User: The target is the tail assembly chaperone from unclassified Caudoviricetes, possibly one domain of it, and the binder is a minibinder.
Target sequence: MENLNFDNGLKTYCVNGVREITFNPTDSAFVEKLFNAFDTLDKKQSEYEHEASAAKGAELFQIARKRDAEMRETIDQIFGENFCKDVFGDCNVYAFAGGCPIWCNFILSVIETVDNASEKEYATTNPRLQKYMGKYQKYNR
Starting binder sequence: MSEEEELREELKELRNSIRTVLEKIKNGDLSPEVQFQLEDLAEDIIKYRIILLDDPSGNDNDEFYDELKEIFEEYVEAYEELEEKLS

In silico complex, binder last:
């Protein structure tokens, strides 16, 4: 059987030196996967504020563990089984680093990667891209 | 109302929600409810940021990118205020 070889645009990134992830950062299906995962999560988590207002002691810890587990499930659905265990370990993903939850720091780095890849593809293929390049440079500062 | 006008109003509401939570924290409300509100606001910021990745408008995202950057900065301020008061 002969191979049909082509570049499918897949890029591999090493996350904090512990786990590799692979995706095409210009792939609209990947962006759709991100959107659907977080839209689903938003629906699951819409009632925790009400639960917390009525919760006491151990119930608050249960709510926090549930939120952590649901966020981990959402991220693992995108990046593969055991991703959050490999990257975040046993740390609750809502723990702070630099003023943000650590899950948020990770997702923002993915978003920035997608933004940068879109800018590069536009620059190489679209002569009207000067205006778009200016927007991207301003945003990425 | 157009999709752009709807998004503009939604970002205004998100910014106001963050400011409301920051004022609660400044006034000493450090309850678990306030902490979960901040967690929910982070999810909202990410949701809007993902939406902007898929916007096909071509030349008018600059306004929304700039506004989300400011909203994120205000969010970080609220988190830092909470962290300081809990320490």
């Amino acid at each position: 059987m002969e191979n049909l070889n082509f570049d499918n645009g897949l890029k591999t990134y090493c996350v904090n030196g512990v786990r590799e992830i692979t995706f095409n950062p210009t792939d609209s299906a990947f962006v759709e996967k991100l959107f659907n995962a977080f839209d689903t999560l938003d629906k699951k988590q819409s009632e925790y504020e009400h639960e917390a207002s009525a919760a006491k002691g151990a119930e608050l810890f249960q709510i926090a563990r549930k939120r952590d587990a649901e966020m981990r499930e959402t991220i693992d659905q995108i990046f593969g089984e055991n991703f959050c265990k490999d990257v975040f370990g046993d740390c609750n993903v809502y723990a702070f680093a630099g003023g943000c939850p650590i899950w948020c720091n990770f997702i923002l780095s993915v978003i920035e990667t997608v933004d940068n890849a879109s800018e590069k593809e536009y620059a190489t293929t679209n002569p009207r891209l000067q205006k778009y390049m200016g927007k991207y440079q301003k945003y990425n500062r | 109302m157009s999709e752009e006008e709807e998004l503009r109003e939604e970002l205004k509401e998100l910014r106001n929600s963050i400011r409301t939570v920051l004022e609660k924290i400044k006034n000493g409300d450090l309850s678990p409810e306030v902490q979960f509100q901040l967690e929910d606001l982070a999810e909202d910021i990410i949701k809007y940021r993902i939406i902007l990745l898929d916007d096909p408008s071509g030349n008018d995202n600059d306004e929304f990118y700039d506004e989300l950057k400011e909203i994120f900065e205000e969010y970080v301020e609220a988190y830092e205020e909470l962290e300081e008061k809990l320490s």
All structures and outcomes here are computed, not measured: each effect comes from comparing the interface scores that a structure prediction model gives. The first round makes p.Ile18Val, on the binder's helix 1. How does it fare?

Expert: It outperforms the starting design in silico, so Val18 is carried into the baseline. The contacts don't explain why. Neither Ile18 nor Val18 steadily touches the target, and the swap only trims a greasy side chain slightly. The one change at the interface is elsewhere: the binder's Lys47 adds a salt bridge with the target's Asp39.

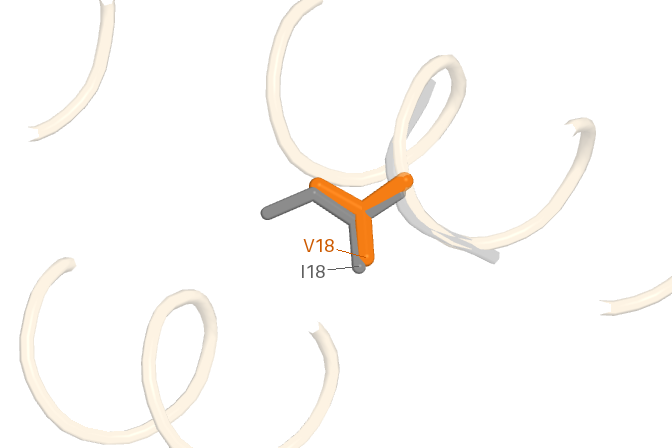
Close-up of p.Ile18Val, with the old side chain in gray and the new one in orange; no target residue, which would be blue, is close enough to be drawn. Here and below, any dashes link polar atoms that lie close in one sampled model; the text follows the consensus of the predictions, so the two can differ.

User: Next come two mutations on helix 2 together, p.Phe36Leu + p.Ala42Gln. What does the pair do?

Expert: The pair is predicted to impair binding severely, and the baseline stays as it was. Phe36 lies against the target's Ala52, Ile63, Ala64 and Arg67, while Leu36 keeps only Arg67. At the other position, Ala42 touches the target's Trp103, and Gln42 touches Cys104 instead. The smaller Leu probably fills the pocket less well than the aromatic ring, but this round can't say how much of the loss belongs to each mutation.

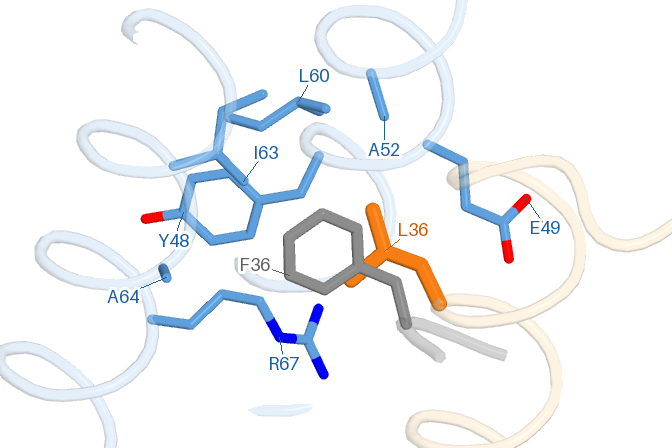
Close-up of p.Phe36Leu, with the target's Ala52, Leu60, Ile63, Ala64 and Arg67 among the residues drawn.

User: What about p.Pro56Trp, in the loop between helices 2 and 3?

Expert: It scores level with the baseline, which is kept unchanged. Neither Pro56 nor the much larger Trp56 holds a steady contact with the target. Nearby changes are minor: the binder's Glu33 leaves the target's Ser53 and comes close to Glu49, a residue of the same charge. A big aromatic ring seems to add little where it finds no lasting partner.

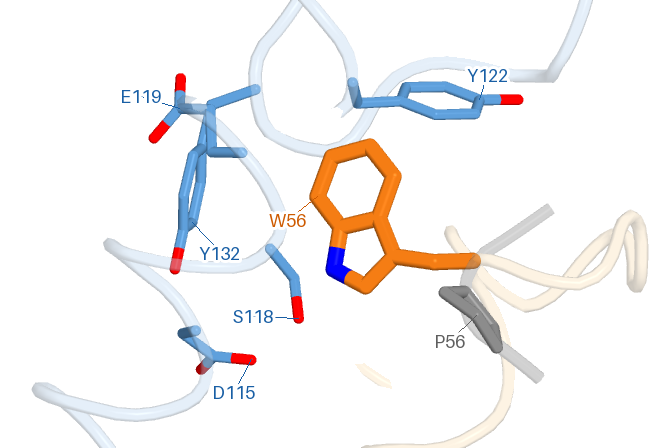
Close-up of p.Pro56Trp, with the target's Asp115, Ser118, Glu119, Tyr122 and Tyr132 drawn.

User: Now p.Leu53Asp, near the end of helix 2. What is the result?

Expert: Predicted binding is far weaker, so Leu53 stays. In the baseline it rests on the target's Val31, Ile111 and Val114, an entirely greasy patch. With Asp53 the model no longer places the binder with confidence, so there are no new contacts worth reading. The likely reason is that a negative charge has nothing to pair with among those three side chains.

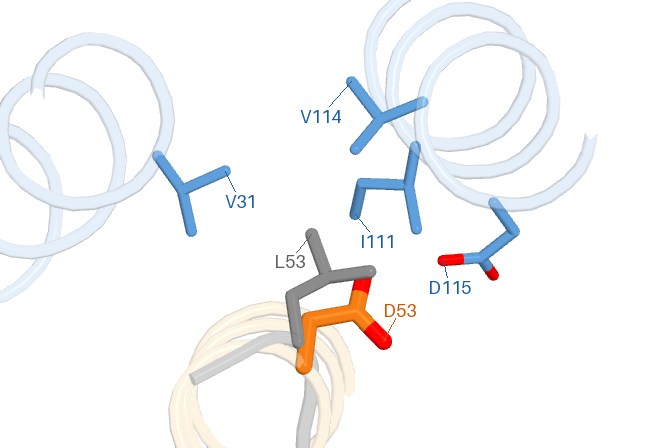
Close-up of p.Leu53Asp, with the target's Val31, Ile111, Val114 and Asp115 drawn.

User: The following round replaces two charged residues on helix 2, p.Glu43Phe + p.Lys47Phe. How does that rank?

Expert: It ranks higher than the baseline, and both mutations are carried forward. The price is visible. Glu43 gives up a salt bridge with the target's Arg67 and a hydrogen bond to Tyr94, and Lys47 gives up salt bridges with Asp39 and Asp42.

In return, Phe43 packs against the target's Phe38, Leu41, Asp42, Met71 and Trp103, and Phe47 covers Phe35, Phe38, Asp39 and Asp42. Glu43 also sat near Asp42, a like charge, and that clash is gone. Aromatic rings probably suit this largely greasy surface better than charges do, though the two positions were never tested apart.

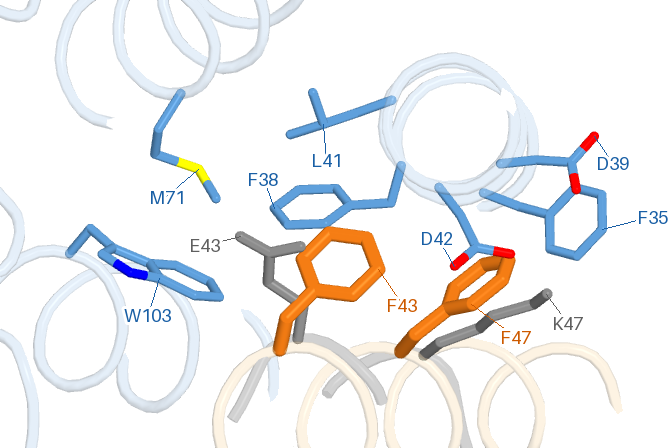
Close-up of p.Glu43Phe + p.Lys47Phe, with the target's Phe35, Phe38, Asp39, Leu41, Asp42, Met71 and Trp103 drawn.

User: Back in the loop, what happens with p.Ser57Met?

Expert: There is no real change by the score, and Ser57 remains. Ser57 has no steady contact with the target, and Met57 manages only a faint touch on Tyr122. Extra greasy surface probably counts for little when it reaches so little of the target.

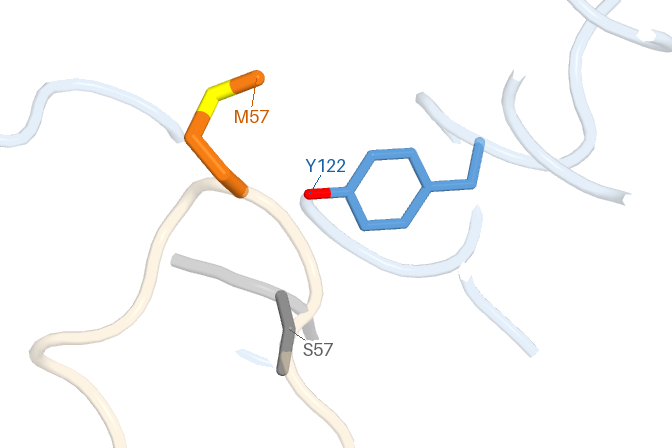
Close-up of p.Ser57Met, with the target's Tyr122 drawn.

User: Then p.Ile71Arg, on helix 3. Does it matter?

Expert: It matters a great deal: the mutation is inferior by a wide margin, and Ile71 is kept. Yet neither side chain steadily touches the target, so the harm isn't a lost direct contact. The modelled binder shifts on the target, and its Ala42 loses the target's Pro101. One possible reading is that Ile71 helps hold the binder's own helices together, where a long charged side chain would fit badly, but the contacts with the target can't confirm it.

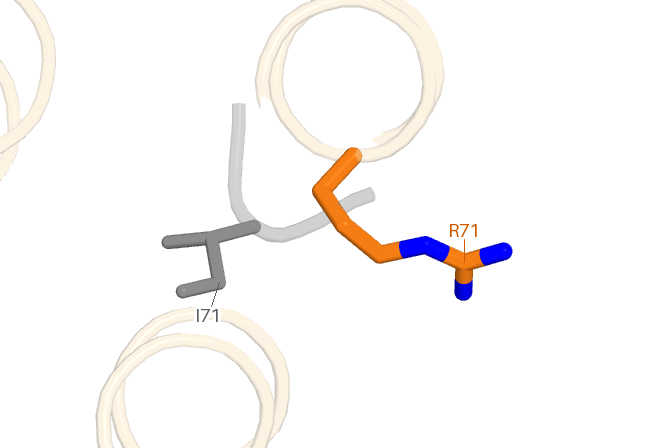
Close-up of p.Ile71Arg, with no target residue close enough to be drawn.

User: Another pair is p.Ile51His + p.Asn59Asp, the first on helix 2 and the second on helix 3. What is the verdict?

Expert: The pair underperforms the baseline in silico, a plain loss though not a collapse, and neither mutation is kept. Ile51 packs against the target's Phe35, whereas His51 only grazes it. Residue 59 has no steady contact with the target as Asn or as Asp. The more polar His is probably a poorer partner for Phe35, but the two mutations came together, so the blame can't be assigned with certainty.

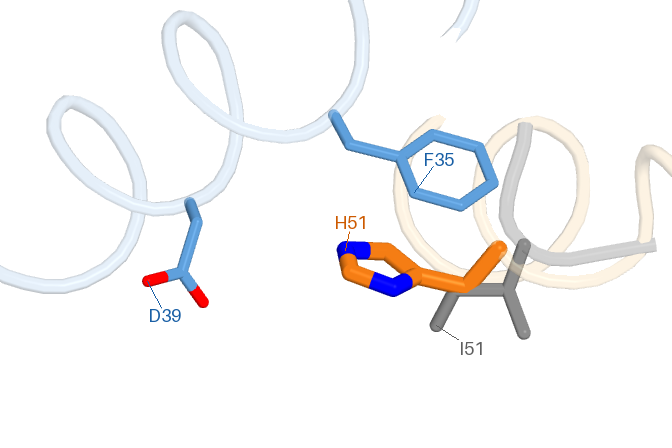
Close-up of p.Ile51His, with the target's Phe35 and Asp39 drawn.

User: What does p.Tyr65Glu do, on helix 3?

Expert: Its score matches the baseline's, so Tyr65 stays. Neither Tyr65 nor Glu65 makes a steady contact with the target. Small rearrangements appear on helix 2, where the binder's Asp40 and Asp44 both reach the target's Gln45, but they bring no overall gain. Position 65 appears to tolerate a switch from aromatic to charged because the interface doesn't lean on it.

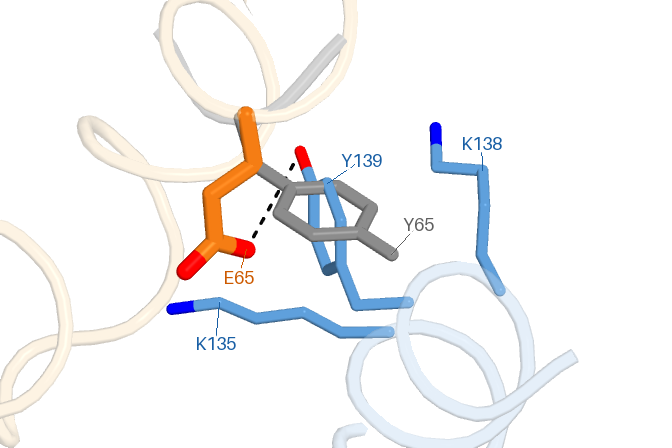
Close-up of p.Tyr65Glu, with the target's Lys135, Lys138 and Tyr139 drawn.

User: Now a single mutation at a helix 2 position seen before, p.Ala42Leu. How does it do?

Expert: It is predicted to impair binding badly, and Ala42 is retained. On paper Leu42 gains contact: it keeps the target's Pro101 and adds Cys104. Meanwhile the binder's neighboring Ile46 loses Ile107. The simplest inference is one of size, that there is little room here for more than a small side chain. The earlier Gln42 was also bulkier than Ala, which fits, although it was tested alongside a mutation at Phe36.

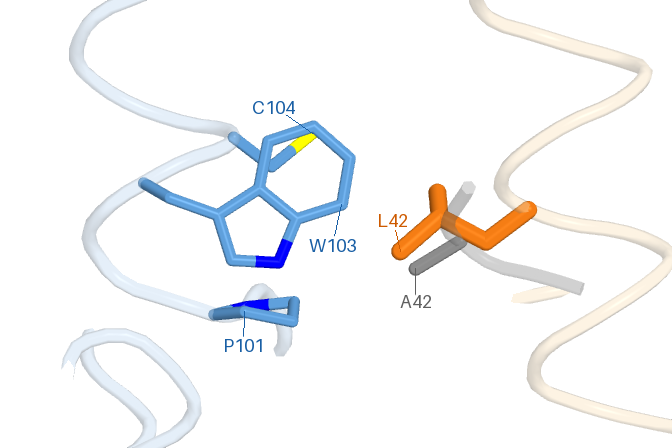
Close-up of p.Ala42Leu, with the target's Pro101, Trp103 and Cys104 drawn.

User: And p.Ile46Leu, one turn further along helix 2?

Expert: Predicted binding is much weaker, so Ile46 stays. The contact list gives no hint of this: Leu46 still packs on the target's Trp103, Cys104, Ile107 and Leu108, and even adds Ile111. Ile and Leu are equally greasy and equal in size, so what differs is shape. That may be the cause, but the contacts alone don't show it.

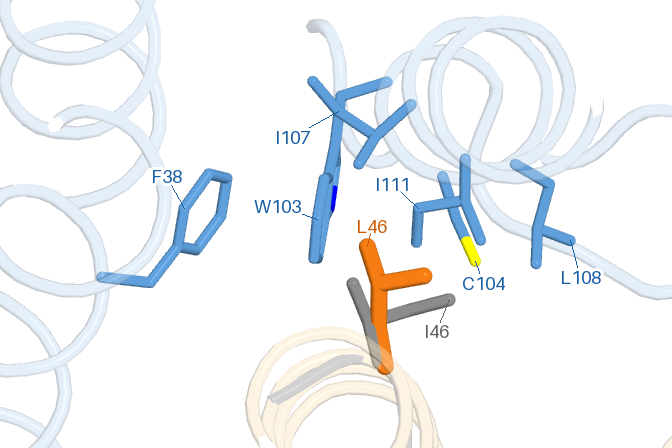
Close-up of p.Ile46Leu, with the target's Phe38, Trp103, Cys104, Ile107, Leu108 and Ile111 drawn.

User: On helix 3, what is the effect of p.Tyr79Thr?

Expert: It is superior by the score, and Thr79 joins the baseline. Tyr79 packs on the target's Phe96 and Gly99. Thr79, though much smaller, keeps both contacts and adds a hydrogen bond from its side chain to the backbone of Gly99. That added bond is a plausible source of the gain.

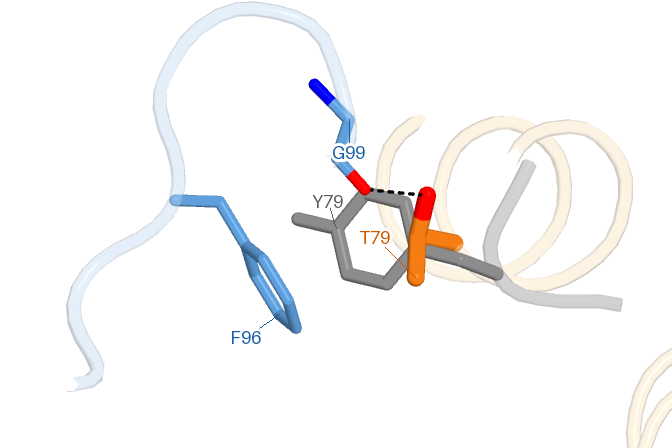
Close-up of p.Tyr79Thr, with the target's Phe96 and Gly99 drawn.

User: Returning to position 46, how does p.Ile46Val compare?

Expert: It comes out about even with the baseline, which keeps Ile46. Val46 touches the same four target residues: Trp103, Cys104, Ile107 and Leu108. Both Ile and Val branch right beside the backbone, and Leu does not. That shared shape may be why Val is tolerated here when Leu was not, though this remains an inference.

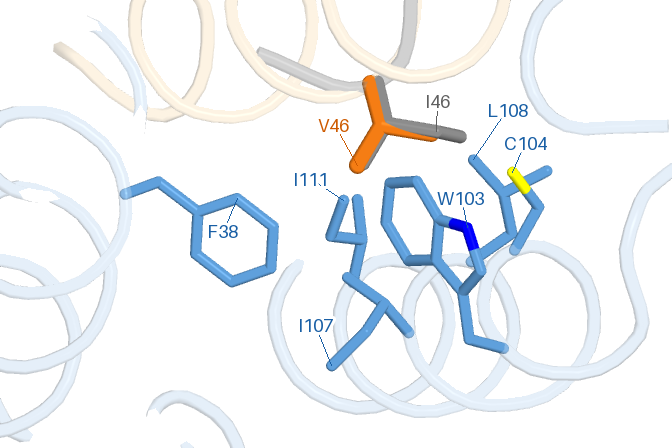
Close-up of p.Ile46Val, with the target's Phe38, Trp103, Cys104, Ile107, Leu108 and Ile111 drawn.

User: What if the ring at position 36 gives way to a polar side chain, p.Phe36Asn?

Expert: The mutation ranks far lower, and Phe36 is kept. Phe36 packs on the target's Ala52, Leu60, Ile63, Ala64 and Arg67, but Asn36 meets only Glu49. The modelled pose shifts, and neighbors suffer too: the binder's Pro32 loses Leu60, Glu39 loses Tyr94, and Asp40 loses its salt bridge with Arg67. A small polar side chain is probably a poor match for such a greasy pocket.

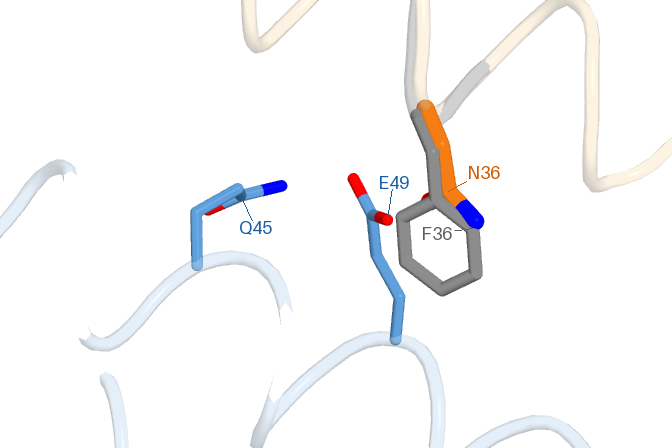
Close-up of p.Phe36Asn, with the old binder laid onto the new pose and the target's Gln45 and Glu49 drawn.

User: Right beside it on helix 2, what does p.Gln37Tyr do?

Expert: It makes no meaningful difference to the score, and Gln37 remains. Neither Gln37 nor Tyr37 has a steady contact with the target. The binder's Asp40 no longer sits close to the target's like-charged Glu49, but that brings no visible benefit. The position seems to lie outside the working interface.

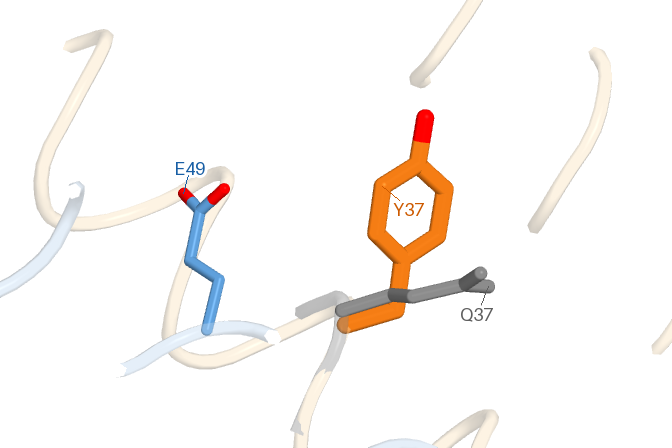
Close-up of p.Gln37Tyr, with the target's Glu49 drawn.

User: And the pair p.Ser57Met + p.Thr79Arg?

Expert: The pair is inferior by the score, a plain loss, so the baseline keeps Ser57 and Thr79. Arg79 still packs on the target's Phe96 and Gly99 but loses the hydrogen bond to Gly99's backbone. Elsewhere, the binder's Phe36 loses Leu60. Met57 alone made no real difference in an earlier baseline, so suspicion falls on Arg79, though this round doesn't isolate it.

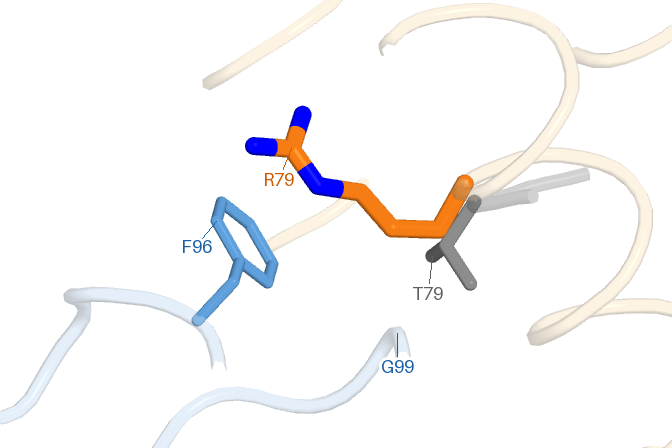
Close-up of p.Thr79Arg, with the target's Phe96 and Gly99 drawn.

User: Which design is the overall best?

Expert: It is the baseline as it now stands: the starting design with p.Ile18Val + p.Glu43Phe + p.Lys47Phe + p.Tyr79Thr. It ranks far higher than the start, and its interface is modelled with confidence. Whether it really binds is unknown.
Final binder sequence: MSEEEELREELKELRNSVRTVLEKIKNGDLSPEVQFQLEDLAFDIIFYRIILLDDPSGNDNDEFYDELKEIFEEYVEATEELEEKLS

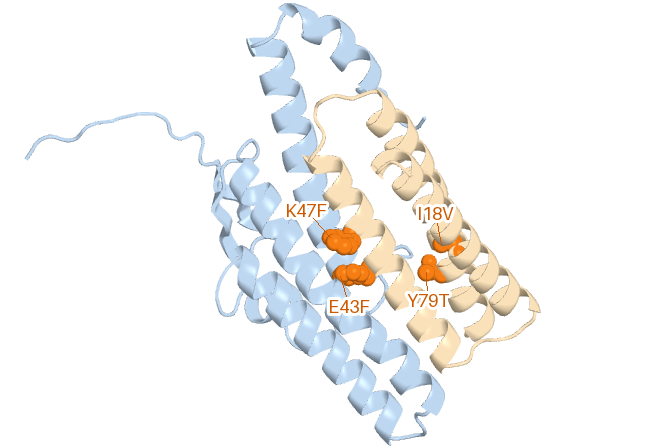
The whole final complex, with the target in pale blue, the binder in pale orange and the side chains that differ from the start as orange spheres.

User: So what does this target want from a binder?

Expert: The predictions favor a mostly greasy helix 2, shaped closely to the target. Position 36 wants a large aromatic: Phe fills the pocket around the target's Ala52, Leu60, Ile63 and Ala64, and Asn there is heavily penalized. Leu also did badly, but only in a pair.

Position 42 wants to stay small, as Ala beside the target's Pro101. Position 46 favors Ile or Val against Trp103, Cys104, Ile107 and Leu108, and disfavors Leu. Position 53 wants a greasy side chain such as Leu, never Asp, facing Ile111 and Val114. Position 51 probably wants one too, against Phe35, though His was tested only in a pair.

Phe at 43 and 47 is favored over the original charges, as a pair; their separate shares are unknown. On helix 3, Thr79 is favored for packing on Phe96 and Gly99 while bonding to Gly99's backbone.

Some charges still have partners in the final model: the binder's Glu39 and Asp40 with the target's Arg67, and Arg49 with Asp115. None of these was varied, so their worth is untested.

Avoid Arg at position 71, even though that residue doesn't touch the target. Expect little from the single changes tried at 37, 56, 57 and 65, which find no firm hold on the target. Above all, more contacts don't guarantee a better prediction: Leu at 42 and at 46 each gained one and still ranked far lower.